The site to be covered on this bacterial VapC family toxin, a PIN domain ribonuclease, is a largely helical surface where hydrophobic side chains lie among lysines. A binder has to shield the oily groups from water while accommodating the positive charges beside them.

Target sequence: MRYLLDTDTCIYLIKKQSPEIIEHFKSHKISAVAVSIISYFELEYGVRNSDSVRQNKAALNKFIDSIHLIGMDRLAADSSALIRAELKKKGTSIGPYDTFIAGIALSQNLILVSNNIREFERVEGLKIENWLE

Starting nanobody (VHH), 118 residues: QVQLVEYGGGSVQAGGYLRLSCVASGSDIGFYDMGWYRQAPGKERELVASITITGNTNYADSVKGRFTISRDNAKNTVYLQMNSLKPEDTAVYYCAAEDILEPGYLYWGQGTQVTVSS

In silico complex, binder last:
């Protein structure tokens, strides 16, 4: 397991909105790619808040049931707390859900896949790839 | 696009066995749920067996205990082991693939004939 997808990258994949992201995703073994429980929460909320709940839930379930889902453990919580504290001291805080996703990625030495480079590059030691390029 | 080619069809007497292979190209089957379907003359195409990317299998009642689906992702190949064959198993057998990003859409092979004589 090598990559953690952020929420927006999952949306691009499920809705097939970027040939570049699909090509990158399929260039790896599916076992090398994971999604955090935080991103699942955001995706499920988006489905429940959508105009086409039944169709969108089917698409989400097909995707999520096929990919590794990583929970929030004590090591991820410790990393997330450190990230939040360090960024607060610098005055460069990021969103609370992004902080948890970054903490999960750091705690398991995963590469975060995100197009939100400006926010996540504030996190020291976080490896980031943008599959939109 | 995934392309599928079936091998291993043929004629066999009742009680015999055959092993079908489905070789994929153009995509890694690690991103696909895979299945075998069959169509006898004058009948609708029916699911015989399926296997998800996580290895979960499902079988039609008419073949349970006799047929086994398996996948070898390293060889980009799906198999159907068909034991204790009956004349009722006579059909064209089709390999099918469902991309996890395209739920509900199936890619099909050209099919291979299986004929079971009494």

Every structure and binding outcome here is computed rather than measured. Numbering is sequential along each chain, not by an antibody scheme. Each mutant is built from and compared with the reference, the best design so far, which is initially the starting nanobody. Mutations are always in the binder, whose binding loops are CDR1, CDR2 and CDR3.

## Mutant 1

F31N and D33E alter CDR1, while D99E and L101Y alter CDR3. F31 rests on target F25, K26 and I30, and L101 on target L13, I22, F25 and F63. D33 and D99 form salt bridges with target K62 and K26, respectively.

Predicted binding is reduced, and no reliable pose emerges. Both acids keep their charge, so disturbed hydrophobic packing is a plausible cause, though their added length could also matter.

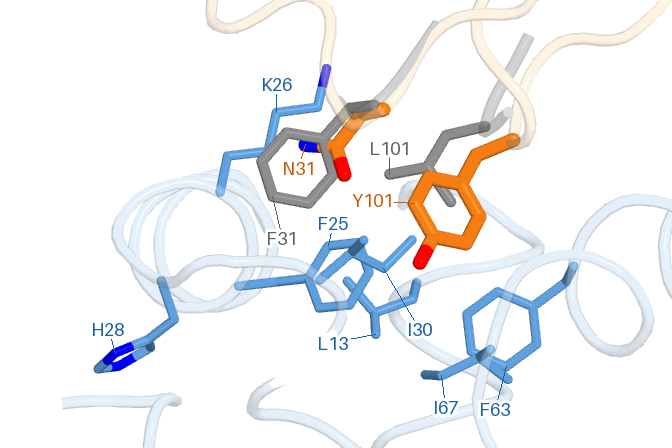
L101Y and F31N are overlaid on the reference pose near target L13, F25 and I30, with old side chains gray, new ones orange and target residues blue. Throughout, dashed lines are the polar contacts of just the one model drawn; a bond that most other predictions lack is treated as absent in the text.

## Mutant 2

T54G in CDR2 joins E98V, L101T and E102D in CDR3. T54 grazes target D65, E98 pairs with target K62, L101 sits in the hydrophobic patch, and E102 leans on target K16.

The mutant scores below the reference and cannot be placed with confidence. Losing an acid and shrinking the leucine may both contribute.

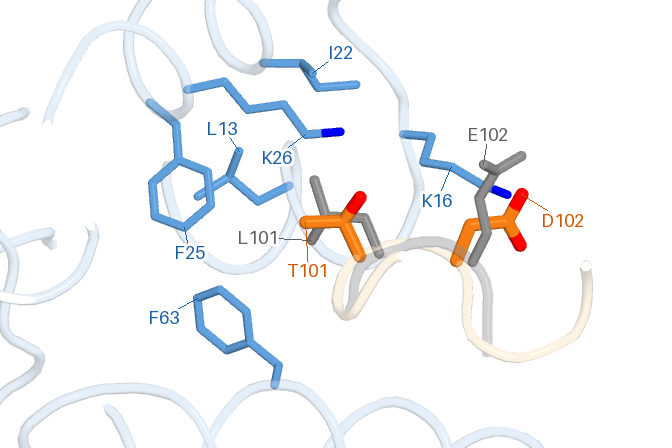
L101T and E102D are laid onto the reference pose beside target L13, K16, I22 and F63.

## Mutant 3

G30A, F31W and I100P come together. G30 only brushes target I30, whereas F31 lies against it and I100 contacts target F25 and S66.

The combination reduces predicted binding and leaves the pose uncertain. Tryptophan may be too bulky, or proline may distort the CDR3 backbone.

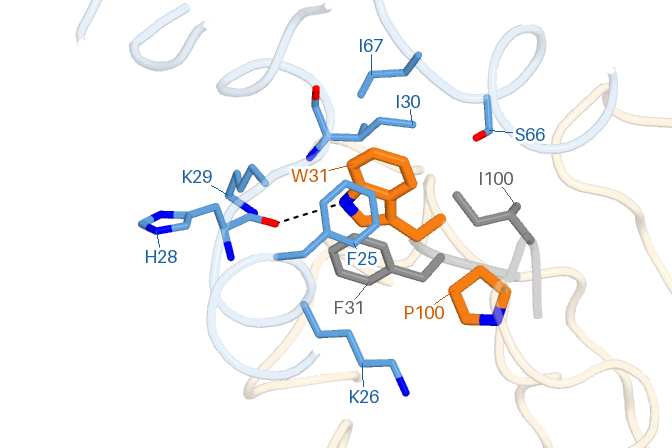
F31W and I100P appear with target F25, K26, I30 and S66.

## Mutant 4

G30D adds an acid near target I30. I100V and L101S shorten the two CDR3 side chains that share target F25.

This design ranks below the reference, with no dependable pose. Serine is small and polar, so it would probably leave exposed the nonpolar surface that leucine covers.

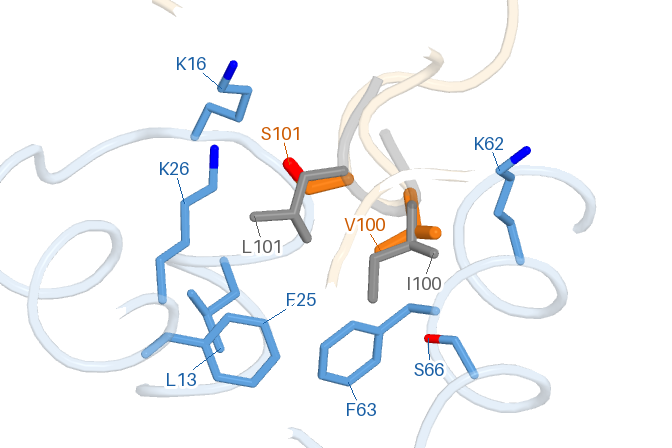
L101S and I100V are shown among target L13, F25, F63 and S66.

## Mutant 5

I53L alone moves the branch point of a CDR2 side chain that touches target I30.

Predicted binding is essentially unchanged, and the reference keeps isoleucine. L53 retains target I30 and also reaches target S66, which suggests that either aliphatic shape fits.

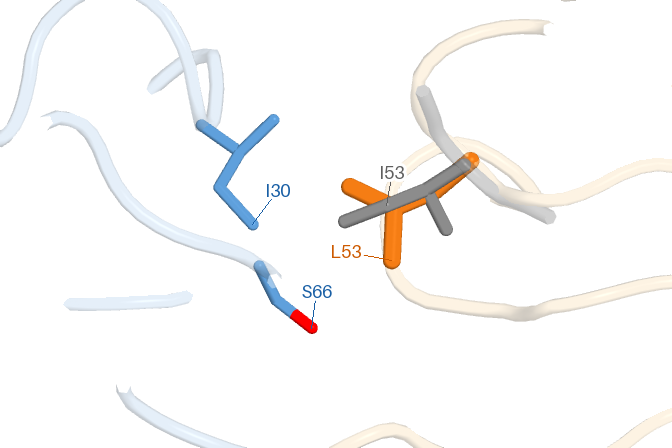
I53L is shown beside target I30 and S66.

## Mutant 6

G30I, I100H and L101W replace the glycine near target I30, the isoleucine on target F25 and S66, and the leucine in the hydrophobic patch.

Predicted binding is reduced, and the new contacts cannot be assigned. Rings may fit poorly where the aliphatic CDR3 side chains sit, and histidine adds polarity.

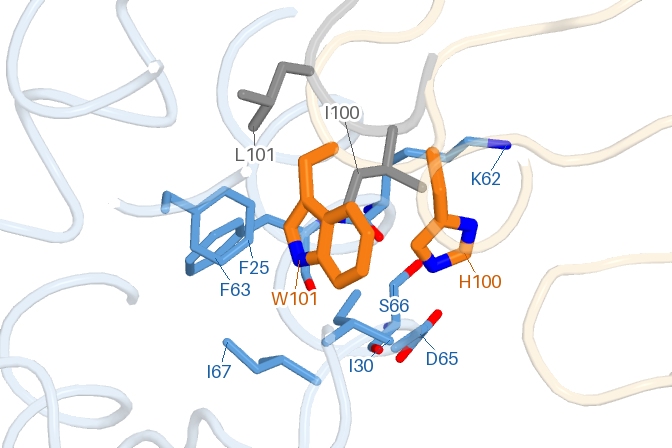
L101W and I100H are superimposed on the reference pose near target F25, F63 and S66.

## Mutant 7

Y32F, D33P and L101T affect, in turn, a glancing CDR1 contact with target K26, a salt bridge to target K62 and the packing around target F63.

The result scores below the reference and has no convincing pose. Proline cannot form the salt bridge, and threonine offers less nonpolar surface, so either could be responsible.

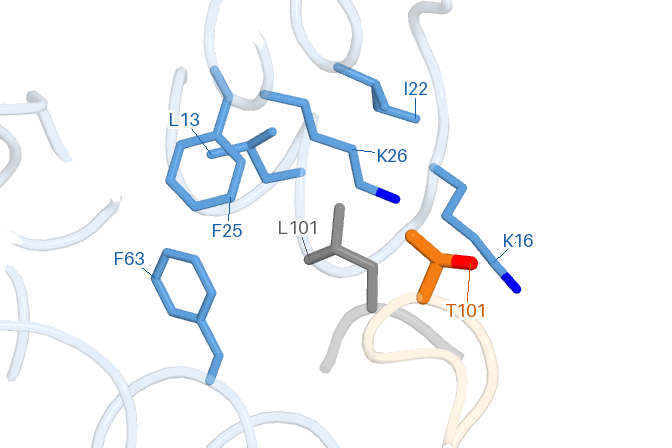
L101T is placed on the reference pose among target L13, I22, F25 and F63.

## Mutant 8

G30Q and F31R put long polar side chains into the CDR1 segment facing target I30. P103L replaces a CDR3 proline resting on target K62.

Together they reduce predicted binding, and placement is unreliable. Arginine would bring positive charge close to target K26, while losing proline could loosen CDR3.

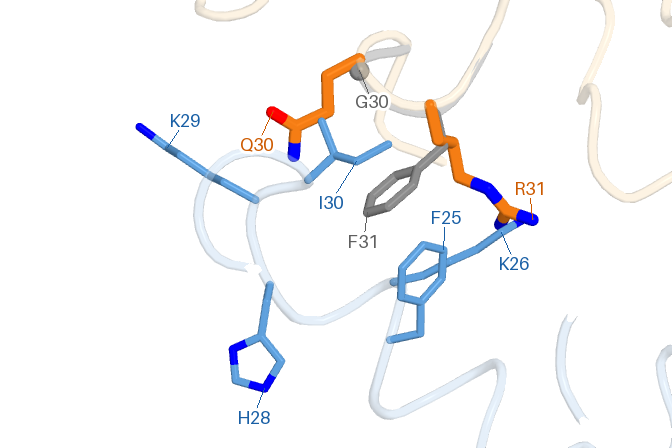
F31R and G30Q are overlaid on the reference pose by target F25, K26, K29 and I30.

## Mutant 9

F31Y adds just a hydroxyl to the ring lying on target F25, K26 and I30.

Predicted binding is reduced, and here a single mutation accounts for it. No trustworthy pose shows why, but the hydroxyl may be crowded or buried without a hydrogen-bond partner. A preference for a snug nonpolar ring would also fit the asparagine, tryptophan and arginine mutants.

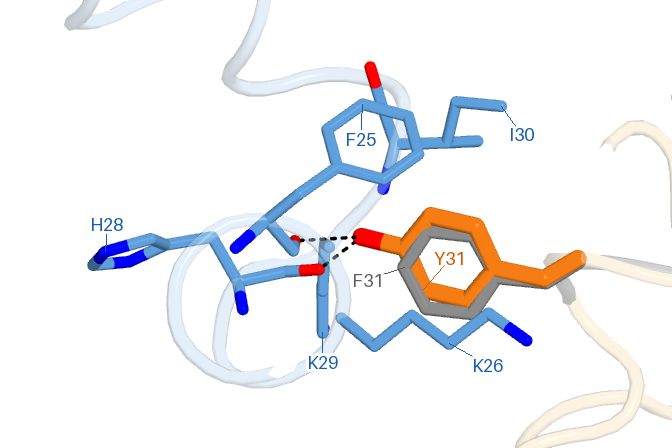
F31Y is shown with target F25, K26, H28 and I30.

## Mutant 10

Y32L and D99E change residues that respectively skim and form a salt bridge with target K26. L101F alters the residue in the hydrophobic patch, and P103Q the proline against target K62.

This mutant falls below the reference, its pose unresolved. Phenylalanine remains hydrophobic, hinting that shape matters at binder position 101, but the other mutations cloud that inference.

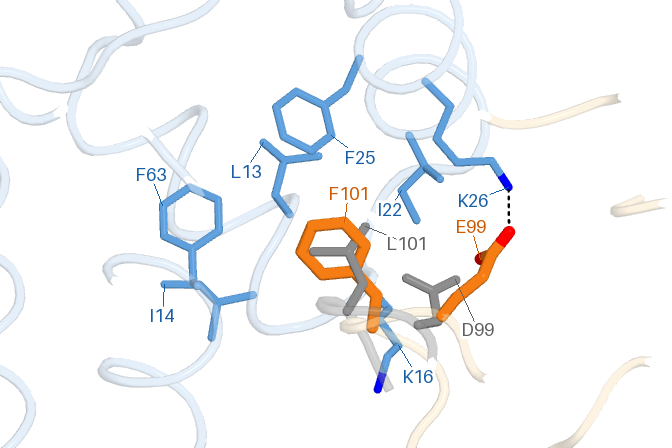
L101F and D99E appear near target L13, I22, K26 and F63.

## Mutant 11

D33R reverses the charge of a residue paired with target K62.

That alone reduces predicted binding, and no credible pose remains. The likely reason is that attraction to the lysine becomes repulsion, which binder E98, its other partner, apparently cannot offset.

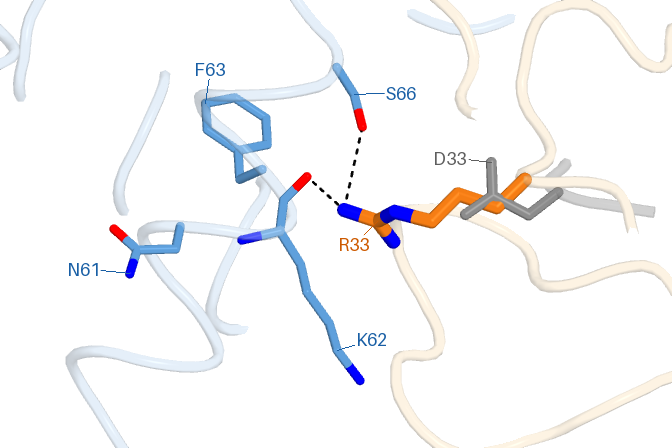
D33R is shown near target N61, K62 and S66.

## Mutant 12

G30P stiffens the loop beside target I30, D99G removes the acid paired with target K26, and L101W enlarges the side chain on target L13, I22, F25 and F63.

The design scores below the reference and lacks a firm pose. A lost salt bridge, crowding and altered loop shapes are all possible causes.

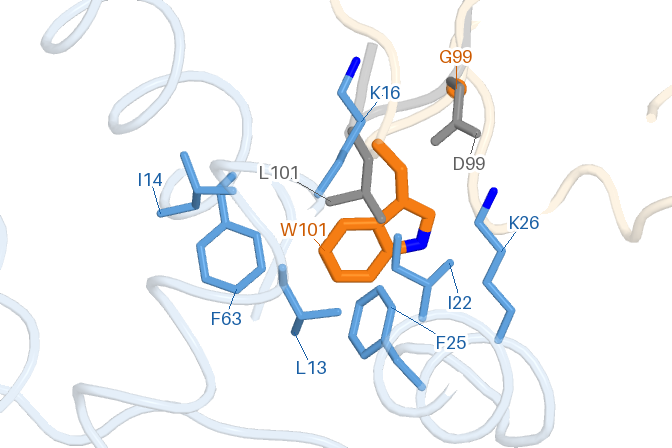
L101W and D99G are laid onto the reference pose near target I22, F25, K26 and F63.

## Mutant 13

Y32V puts a small branched side chain in place of the tyrosine that only grazes target K26.

Predicted binding is improved, and this becomes the reference. V32 makes no lasting target contact, but binder I100 gains target F63 and I67, while L101 loses target F25. The benefit therefore seems indirect, perhaps from letting CDR3 settle differently.

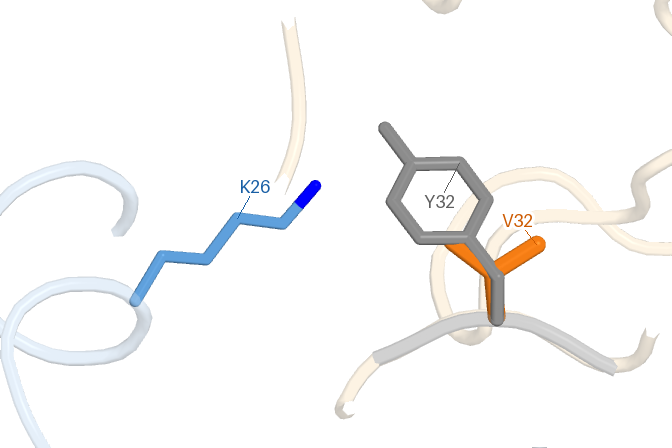
Y32V is shown with target K26.

## Mutant 14

G30E, T54K and I100M accompany V32Y, which restores tyrosine at a position now out of contact. In the reference, G30 brushes target I30, T54 rests on target S66, and I100 meets target F25, F63, S66 and I67.

The mutant scores above the reference, and all four mutations carry forward. E30 lies against target K29 and I30 and hydrogen-bonds to the latter's backbone. K54 contacts target S66 and I67 and hydrogen-bonds to the backbone of target D65 and I67. M100 trades target I67 for I30, and Y32 again skims target K26. The new hydrogen bonds and methionine's flexibility plausibly help, but no mutation can be credited separately.

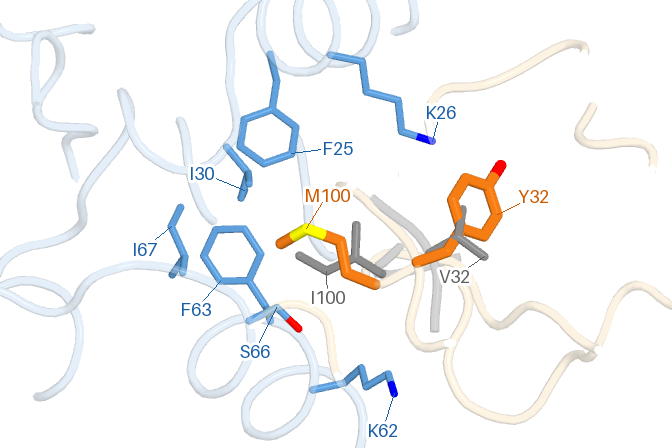
I100M and V32Y appear with target F25, K26, I30, F63 and S66.

## Mutant 15

K54R replaces the lysine bonded to the backbone of target D65 and I67. N58K in CDR2 and Y105L in CDR3 change residues with no persistent target contact.

Predicted binding is improved, making this the new reference. R54 keeps the contact with target S66 and the hydrogen bond to target I67, but loses the D65 bond and the packing on I67. K58 and L105 still form no stable contacts, so the interface does not explain the gain.

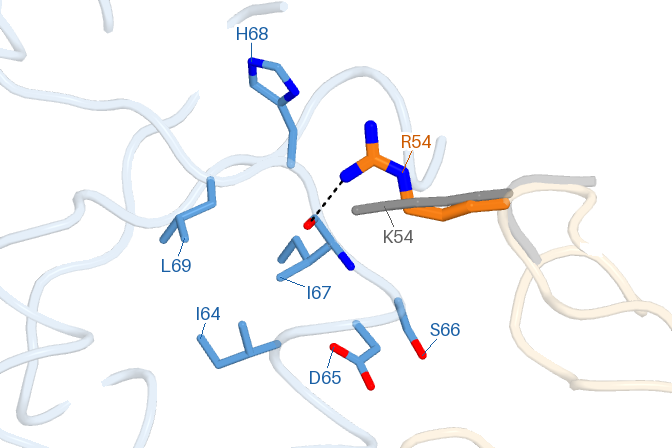
K54R is shown alongside target D65, S66, I67 and H68.

## Mutant 16

F31Y, Y32F, R54S and L101V span all three loops. F31 covers target F25, K26 and I30, Y32 grazes target K26, and R54 engages target S66 and I67. L101 contacts target L13, I22 and F63, and its backbone hydrogen-bonds to target K16.

Predicted binding is greatly reduced, with no reliable pose. F31Y was already unfavorable alone, and shortening R54 and L101 may compound the loss.

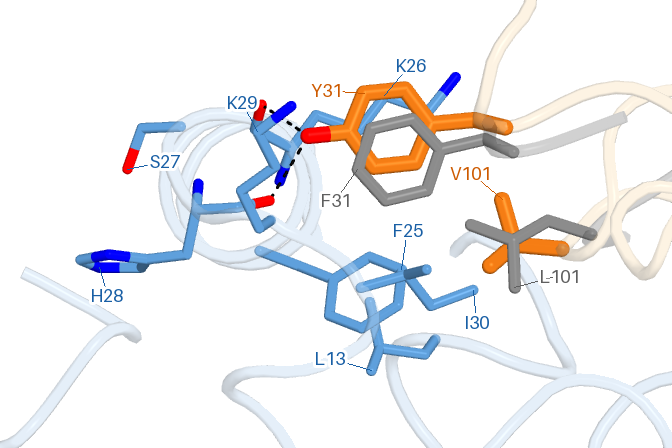
F31Y and L101V are shown near target L13, F25, K26 and I30.

## The resulting design

The best design is mutant 15, which scores far above the start and carries G30E, T54R, N58K, I100M and Y105L. Its modelled interface is moderately confident.

Final sequence: QVQLVEYGGGSVQAGGYLRLSCVASGSDIEFYDMGWYRQAPGKERELVASITIRGNTKYADSVKGRFTISRDNAKNTVYLQMNSLKPEDTAVYYCAAEDMLEPGLLYWGQGTQVTVSS

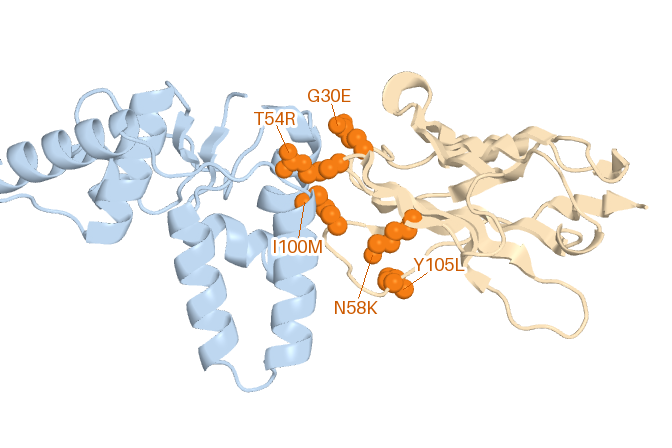
The whole final complex shows the target in pale blue, the binder in pale orange and the side chains that differ from the start as orange spheres.

The predictions favor a closely fitted nonpolar core: phenylalanine at binder position 31 against target F25, K26 and I30, methionine or isoleucine at 100 near target F25 and F63, and leucine at 101 against target L13, I22 and F63. Every mutant replacing L101 scores lower, whether the substitute is larger or smaller, although none changes it alone.

Around that core, they favor acids at binder positions 33 and 98 for target K62 and at 99 for target K26, with the clearest evidence at 33. Binder P103 rests on target A59 and K62, and position 53 accepts isoleucine or leucine. Long polar side chains at binder positions 30 and 54 can reach the target backbone, though their benefit appears only in combinations. Valine at 32 helps in the starting background, but the best design does without it.

The predictions argue most directly against a hydroxyl on the binder's F31 ring and arginine at 33, and more tentatively against resizing L101 or removing the other acids that meet the target's lysines.